# A minibinder on the strands of a NUDIX domain

The binder covers a surface built mostly from β-strands on its target, a NUDIX domain-containing protein from Bacillales. Valines, leucines and aromatic residues lie there alongside charged side chains, and the 77-residue minibinder meets them with its first helix and fourth strand.

Target sequence: MISETTELPIRRSGIAAVLVKKVDGEDRVLLLKRASRTLNGAWCYIGGGIEPGEKAWQAAQREIREEKGIDIRTLYTGNTFDQFYSPATNDIYMAPVFVGLVEN

Starting binder: VIRRRYPPEAVAGPLAPFIRQLLAFAAADEQGNREAAGELPPRTTVEEVRSDSGRLLALEIRRADGSLLRRFVFDRQ

Co-folded model of the target and the binder:
């Protein structure tokens, strides 16, 4: 048994994003078909890895463009993270969550 | 339609990080430059509105006096 620490590593290699569009005065959360973590399958988000040379917000813009073909002008972060224990890698995945404001 | 109401600190489940981010966004957008990002007024409540099958339809955020602070509608796609 080898134990160098009592702490789990934290992997900060990715981002997540959720899209909000104001339609007729309503804030609508746009769903993505492939990132369903809900039991209902209706909710999803954009996620992906940060590439070499990218800042986290740049990765968020790139992932949104790749997934939806949308150039997001406004990104918001409220110091909110998606984080969970990953059994496969025995670490804690920690990714900032952005709100992308979709223009009409 | 099923409604579940709770305080913001009780957000839990597989959607928790996304709900927290929407709450943080709502707080920042509502208060603009006067409050710390991601903070909601004291005694704010969160209400999840779900279909009978459990699908999240809306998220309603209300102030202590019961007035609506923000509502997010989840698109069906």

All structures and binding effects described here are computed predictions, and none is an experimental measurement. Each design is made from, and compared with, the best one so far, called the template. Changes are always in the binder.

## Around the strand and helix

What happens with D to G at position 75, in the binder's fourth strand?

Prediction: The change is tolerated in the model, and the template stays. The aspartate's backbone hydrogen bond to target V29 gives way to glancing contact with target V29 and L31, while binder F72 gains contact with target V20. The aspartate appears dispensable here.

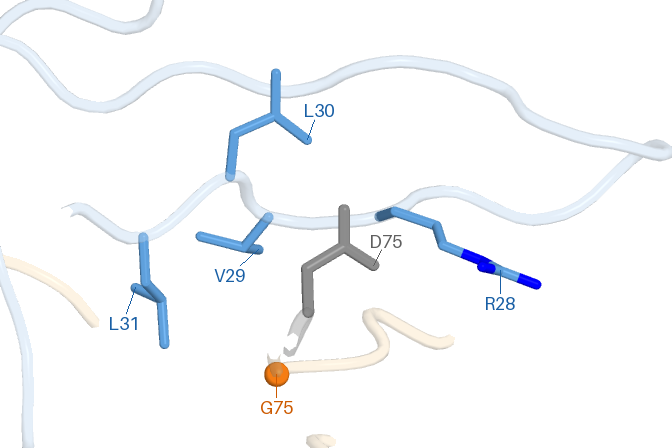
D to G at position 75, with the old side chain in gray, the new residue in orange, and target R28, V29, L30 and L31 in blue. Each close-up shows one of several predicted models, with close polar atoms joined by dashes; the text counts only contacts that most of the models share.

How does P to L at position 17, in the first helix, fare?

Prediction: This design is expected to bind more weakly, so proline stays. Both residues rest against target D82, and binder F18 even gains contact with target L31. The contacts do not explain the loss.

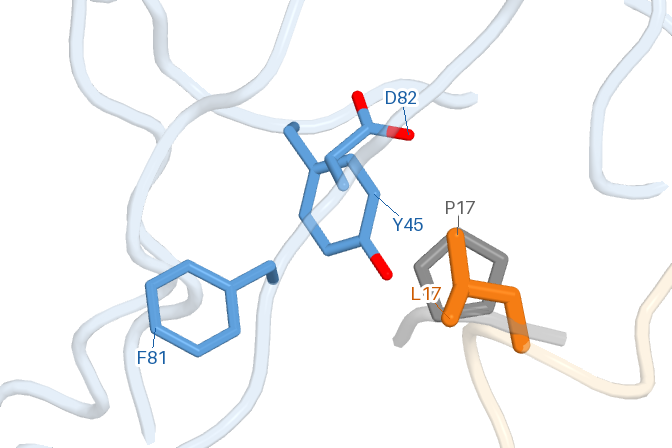
P to L at position 17, beside target Y45, F81 and D82.

What about R to K at position 55, in a loop?

Prediction: Modelled binding is about the same, and the template stands. Arginine has no lasting target contact, and lysine, also positive, only grazes target W43.

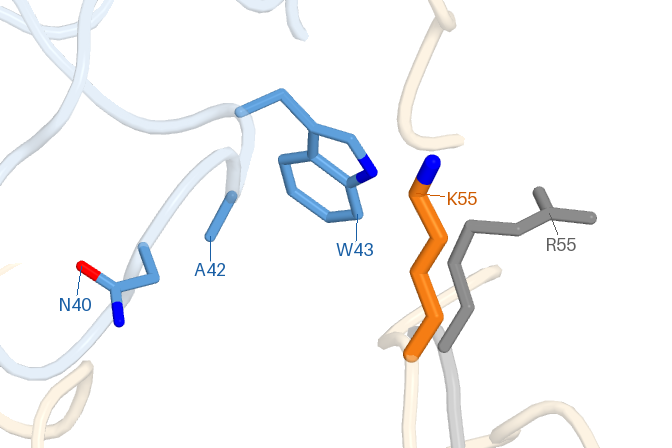
R to K at position 55, with target N40, A42 and W43.

Back on the helix, what does L to V at position 22 do?

Prediction: It is predicted to be tolerated, though it is not carried forward. Leucine lies against target V29, whereas the shorter valine only brushes target V18 and V29. Looser packing here apparently costs little.

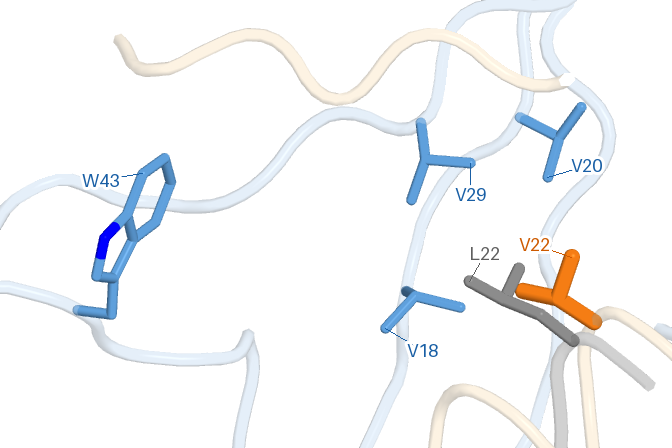
L to V at position 22, near target V18, V20 and V29.

What follows from pairing G to L at position 38 with D to A at position 75?

Prediction: The design comes out far behind and is dropped. In the template, loop residue G38 skims target Y76 and D75 bonds to the backbone of target V29; now the binder cannot be placed reliably. The loop may need glycine's flexibility, but neither change is tested alone.

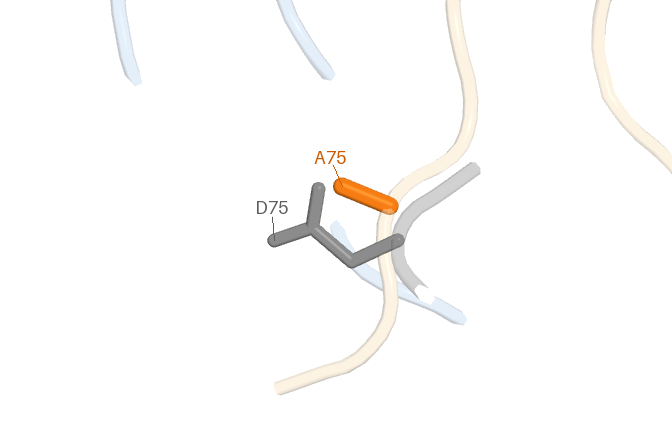
D to A at position 75, with the template laid onto the new pose.

## The binder's C-terminal end

What does R to Y at position 76 do at the end of the strand?

Prediction: The modelled interface improves, and this design becomes the template. Arginine hardly reaches target L31, while tyrosine settles against target L31 and W43, probably because a flat ring suits these nonpolar neighbours. Binder D75 also gains a backbone hydrogen bond to target L31, and binder F18 meets target A16.

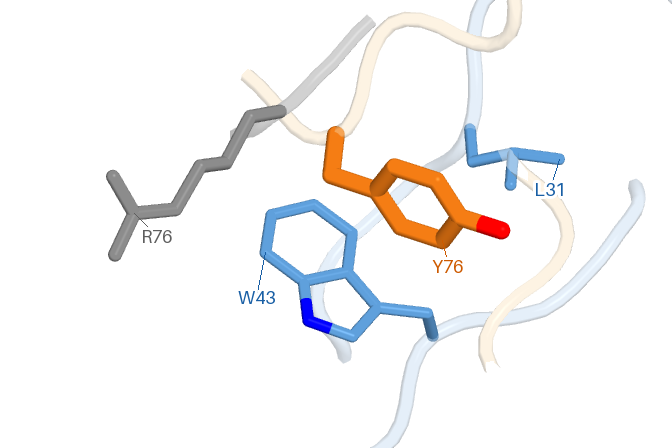
R to Y at position 76, with target L31 and W43.

How do R to Y at position 71 and Q to R at position 77 fare together?

Prediction: Computed binding is weaker, and neither is kept. Position 71 stays in faint contact with target E26 and D27. Position 77 trades a light touch on target L31 and W43 for a positive charge near target R28. Repulsion is a plausible cause, although the two changes cannot be separated.

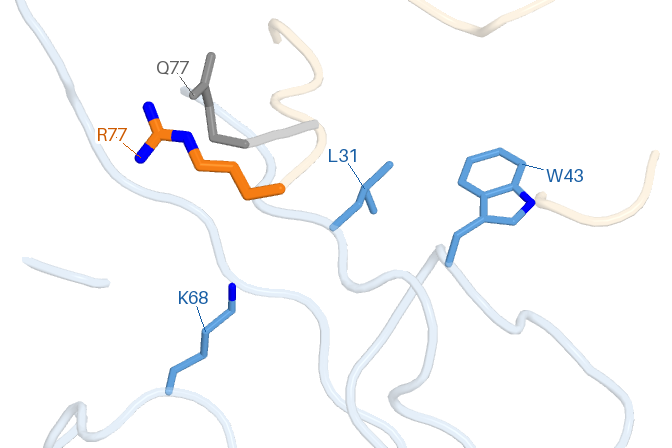
Q to R at position 77, with target L31, W43 and K68.

## The target's valine-rich face

Suppose the helix takes Q to H at position 21 and F to W at position 25. What then?

Prediction: The modelled interface deteriorates sharply, and the template stays. Glutamine hydrogen-bonds to target T80 and the backbone of target Y76, G78 and V97; histidine keeps only the T80 bond. Tryptophan retains target V99 and L101 but exchanges target Y76 for V20. The binder shifts and its P17 leaves target D82, suggesting that the pair is too bulky.

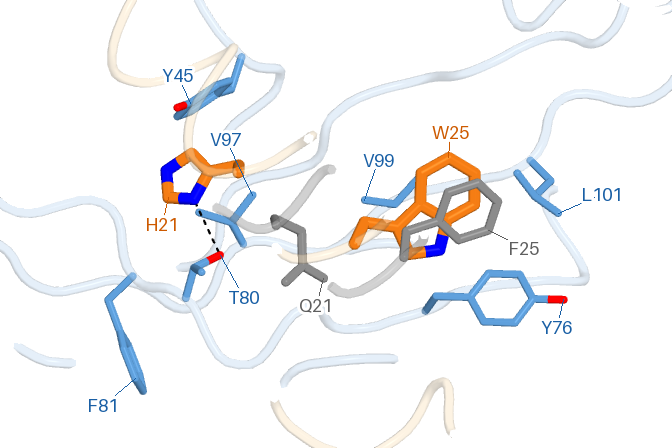
Q to H at position 21 and F to W at position 25, among target Y76, T80, V97, V99 and L101.

What is the effect of F to T at position 72, on the strand?

Prediction: The design is expected to bind far more weakly and is set aside. Phenylalanine lies against target D27 and V29, but with threonine no dependable binding arrangement emerges. A small polar side chain probably cannot replace the ring's packing.

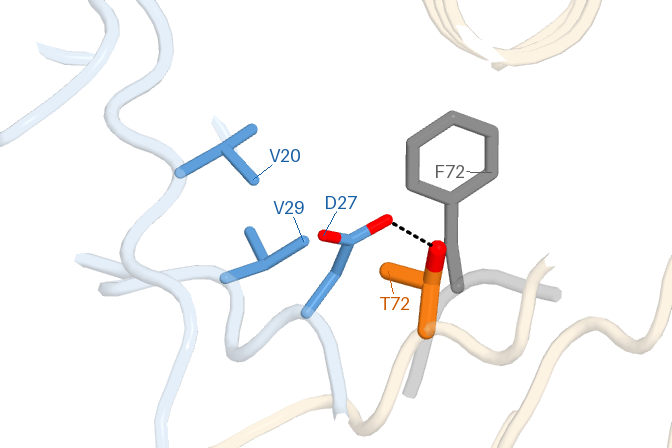
F to T at position 72, with target V20, D27 and V29.

And L to Y at position 22?

Prediction: This change is highly damaging in the model, so leucine remains. Tyrosine keeps target V29 and adds V18, but binder A24 loses its backbone hydrogen bond to target Y76, and binder V73 loses its packing against target E26. Since valine is tolerated, tyrosine may be too large or too polar.

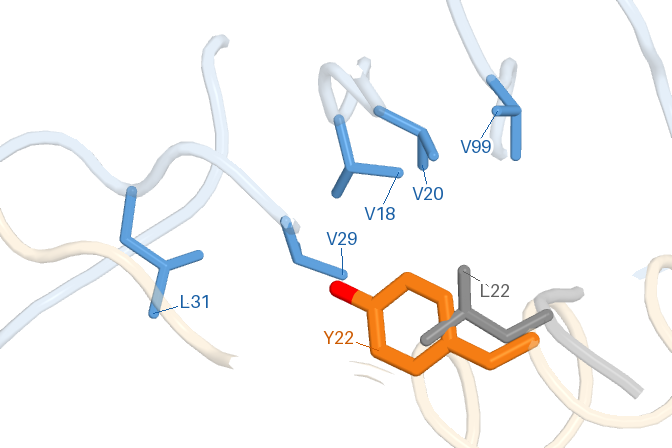
L to Y at position 22, among target V18, V20, V29, L31 and V99.

What comes of F to E at position 25 with F to K at position 74?

Prediction: The pair falls far behind and is discarded. In the template, F25 covers target Y76, V99 and L101, and F74 covers target V29 and L31. With both charged, the binder's placement becomes uncertain, plausibly because burying charges against nonpolar groups is costly.

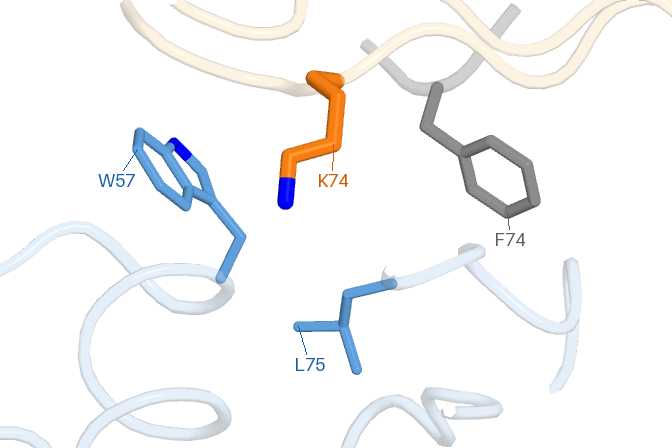
F to K at position 74, with the template laid onto the new pose and target W57 and L75 drawn.

Where do Q to R at position 21 and Y to H at position 76 leave the design?

Prediction: Modelled binding is much weaker, and the template holds. No convincing complex remains to preserve glutamine's hydrogen bonds or tyrosine's contacts with target L31 and W43. Arginine may crowd its site and histidine may pack less well, but either could dominate.

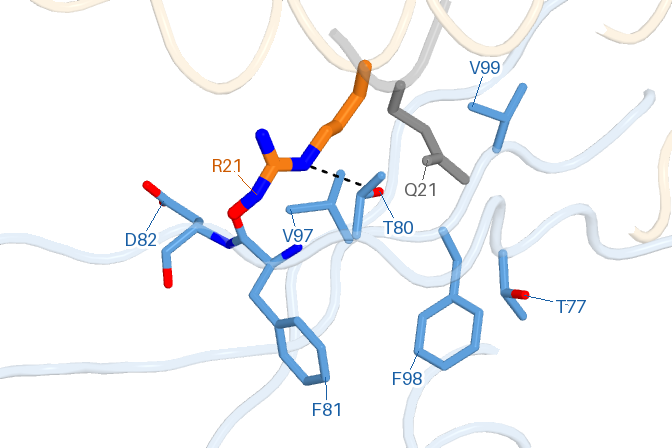
Q to R at position 21, with target T80, F81, D82, V97 and V99.

How does F to H at position 72 compare with the template?

Prediction: It comes out far behind and is not kept. Histidine still meets target D27 and V29, but packing is lost between binder V73 and target E26, and between binder F18 and target A16. Taken with threonine, this suggests that the site needs a large nonpolar side chain, and that a ring alone is insufficient.

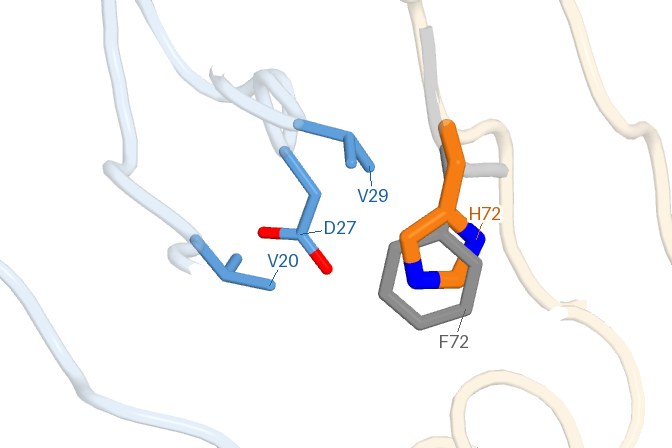
F to H at position 72, beside target V20, D27 and V29.

What happens with P to N at position 17 plus F to V at position 25?

Prediction: Together they are predicted to be severely damaging, and both are dropped. Asparagine only skims target D82, where proline sits snugly. Valine keeps target V99 but loses Y76 and L101, and the hydrogen bond from binder A24 to target Y76 disappears. Both changes may loosen the helix's fit.

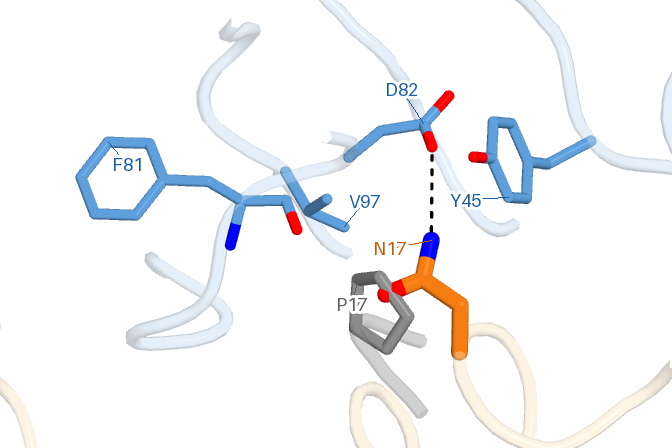
P to N at position 17, near target Y45, F81, D82 and V97.

## Along the first helix

What does A to F at position 28 bring?

Prediction: The design comes out about level, so alanine stays. Both side chains lean on target Y76, and the larger one finds no additional partner.

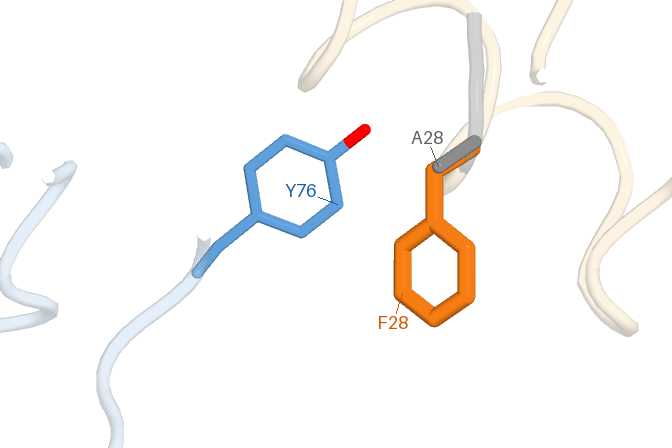
A to F at position 28, beside target Y76.

What about Q to A at position 21?

Prediction: This design is expected to bind more tightly and becomes the template. Alanine gives up glutamine's hydrogen bonds and nestles against target G78 and V97. Binder A24 loses its bond to target Y76, but binder R20 now hydrogen-bonds to target T80, and binder F72 reaches target V20. A small side chain may seat the helix better, and buried hydrogen bonds do not always repay the cost of shedding water.

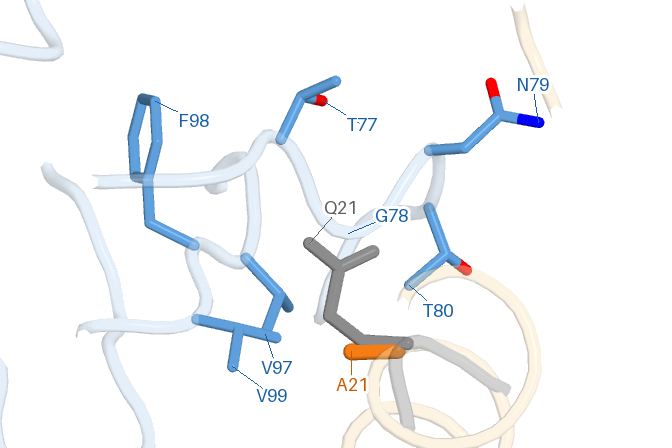
Q to A at position 21, with target G78, T80, V97 and V99.

How do F to M at position 18 and D to E at position 29 fare?

Prediction: The pair is advantageous in the model, and both enter the template. Where phenylalanine touches target A16, Y45, D82 and V97, flexible methionine fits against target V18 and Y45. Aspartate scarcely reaches target Y76, whereas glutamate, one carbon longer, rests against it and forms a hydrogen bond. Either change, or both, could supply the gain.

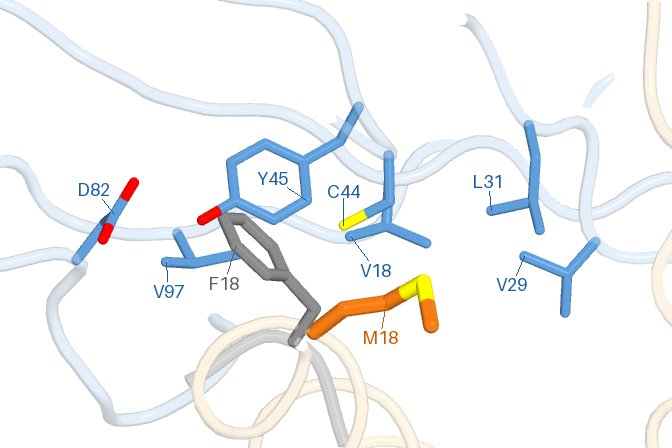
F to M at position 18, among target V18, Y45, D82 and V97.

What follows from F to Y at position 25?

Prediction: Computed binding is essentially unchanged, and phenylalanine stays. Tyrosine preserves the contacts with target Y76, V99 and L101, and its added hydrogen bond to target D27 brings no clear benefit.

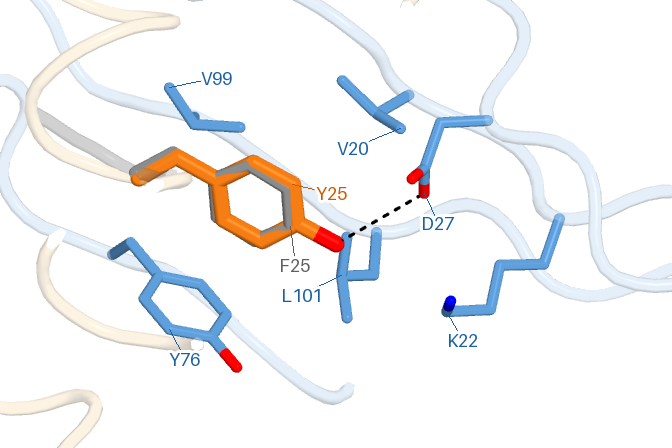
F to Y at position 25, with target D27, Y76, V99 and L101.

## The whole interface

The best design carries F to M at position 18, Q to A at position 21, D to E at position 29 and R to Y at position 76. It comes out far ahead of the start in the prediction, with a confidently modelled interface.

Final binder: VIRRRYPPEAVAGPLAPMIRALLAFAAAEEQGNREAAGELPPRTTVEEVRSDSGRLLALEIRRADGSLLRRFVFDYQ

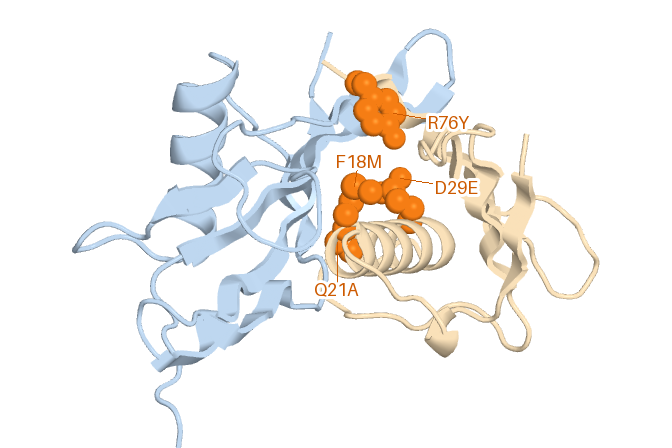
The final complex, with the target in pale blue, the binder in pale orange and side chains that differ from the start as orange spheres.

What does this target want from a binder? The predictions favor a strand that pairs, backbone to backbone, with target D27, V29 and L31. Binder F72, F74 and Y76 add aromatic packing over target V29 and L31, with the evidence firmest at positions 72 and 76.

On the binder's helix, they favor proline at 17, a small residue at 21, a modest aliphatic side chain at 22, and phenylalanine or tyrosine at 25 to cover target Y76, V99 and L101. Methionine at 18 and glutamate at 29 are favored as a pair, while positions 28, 55 and 75 each accept the single change tried.

The predictions argue against polar replacements at binder position 72, tyrosine at 22 and leucine at 17. Less certainly, because the changes come in pairs, they also disfavor bulky residues at 21, a much smaller or larger side chain at 25, charges at 25 and 74, and a positive charge beside target R28.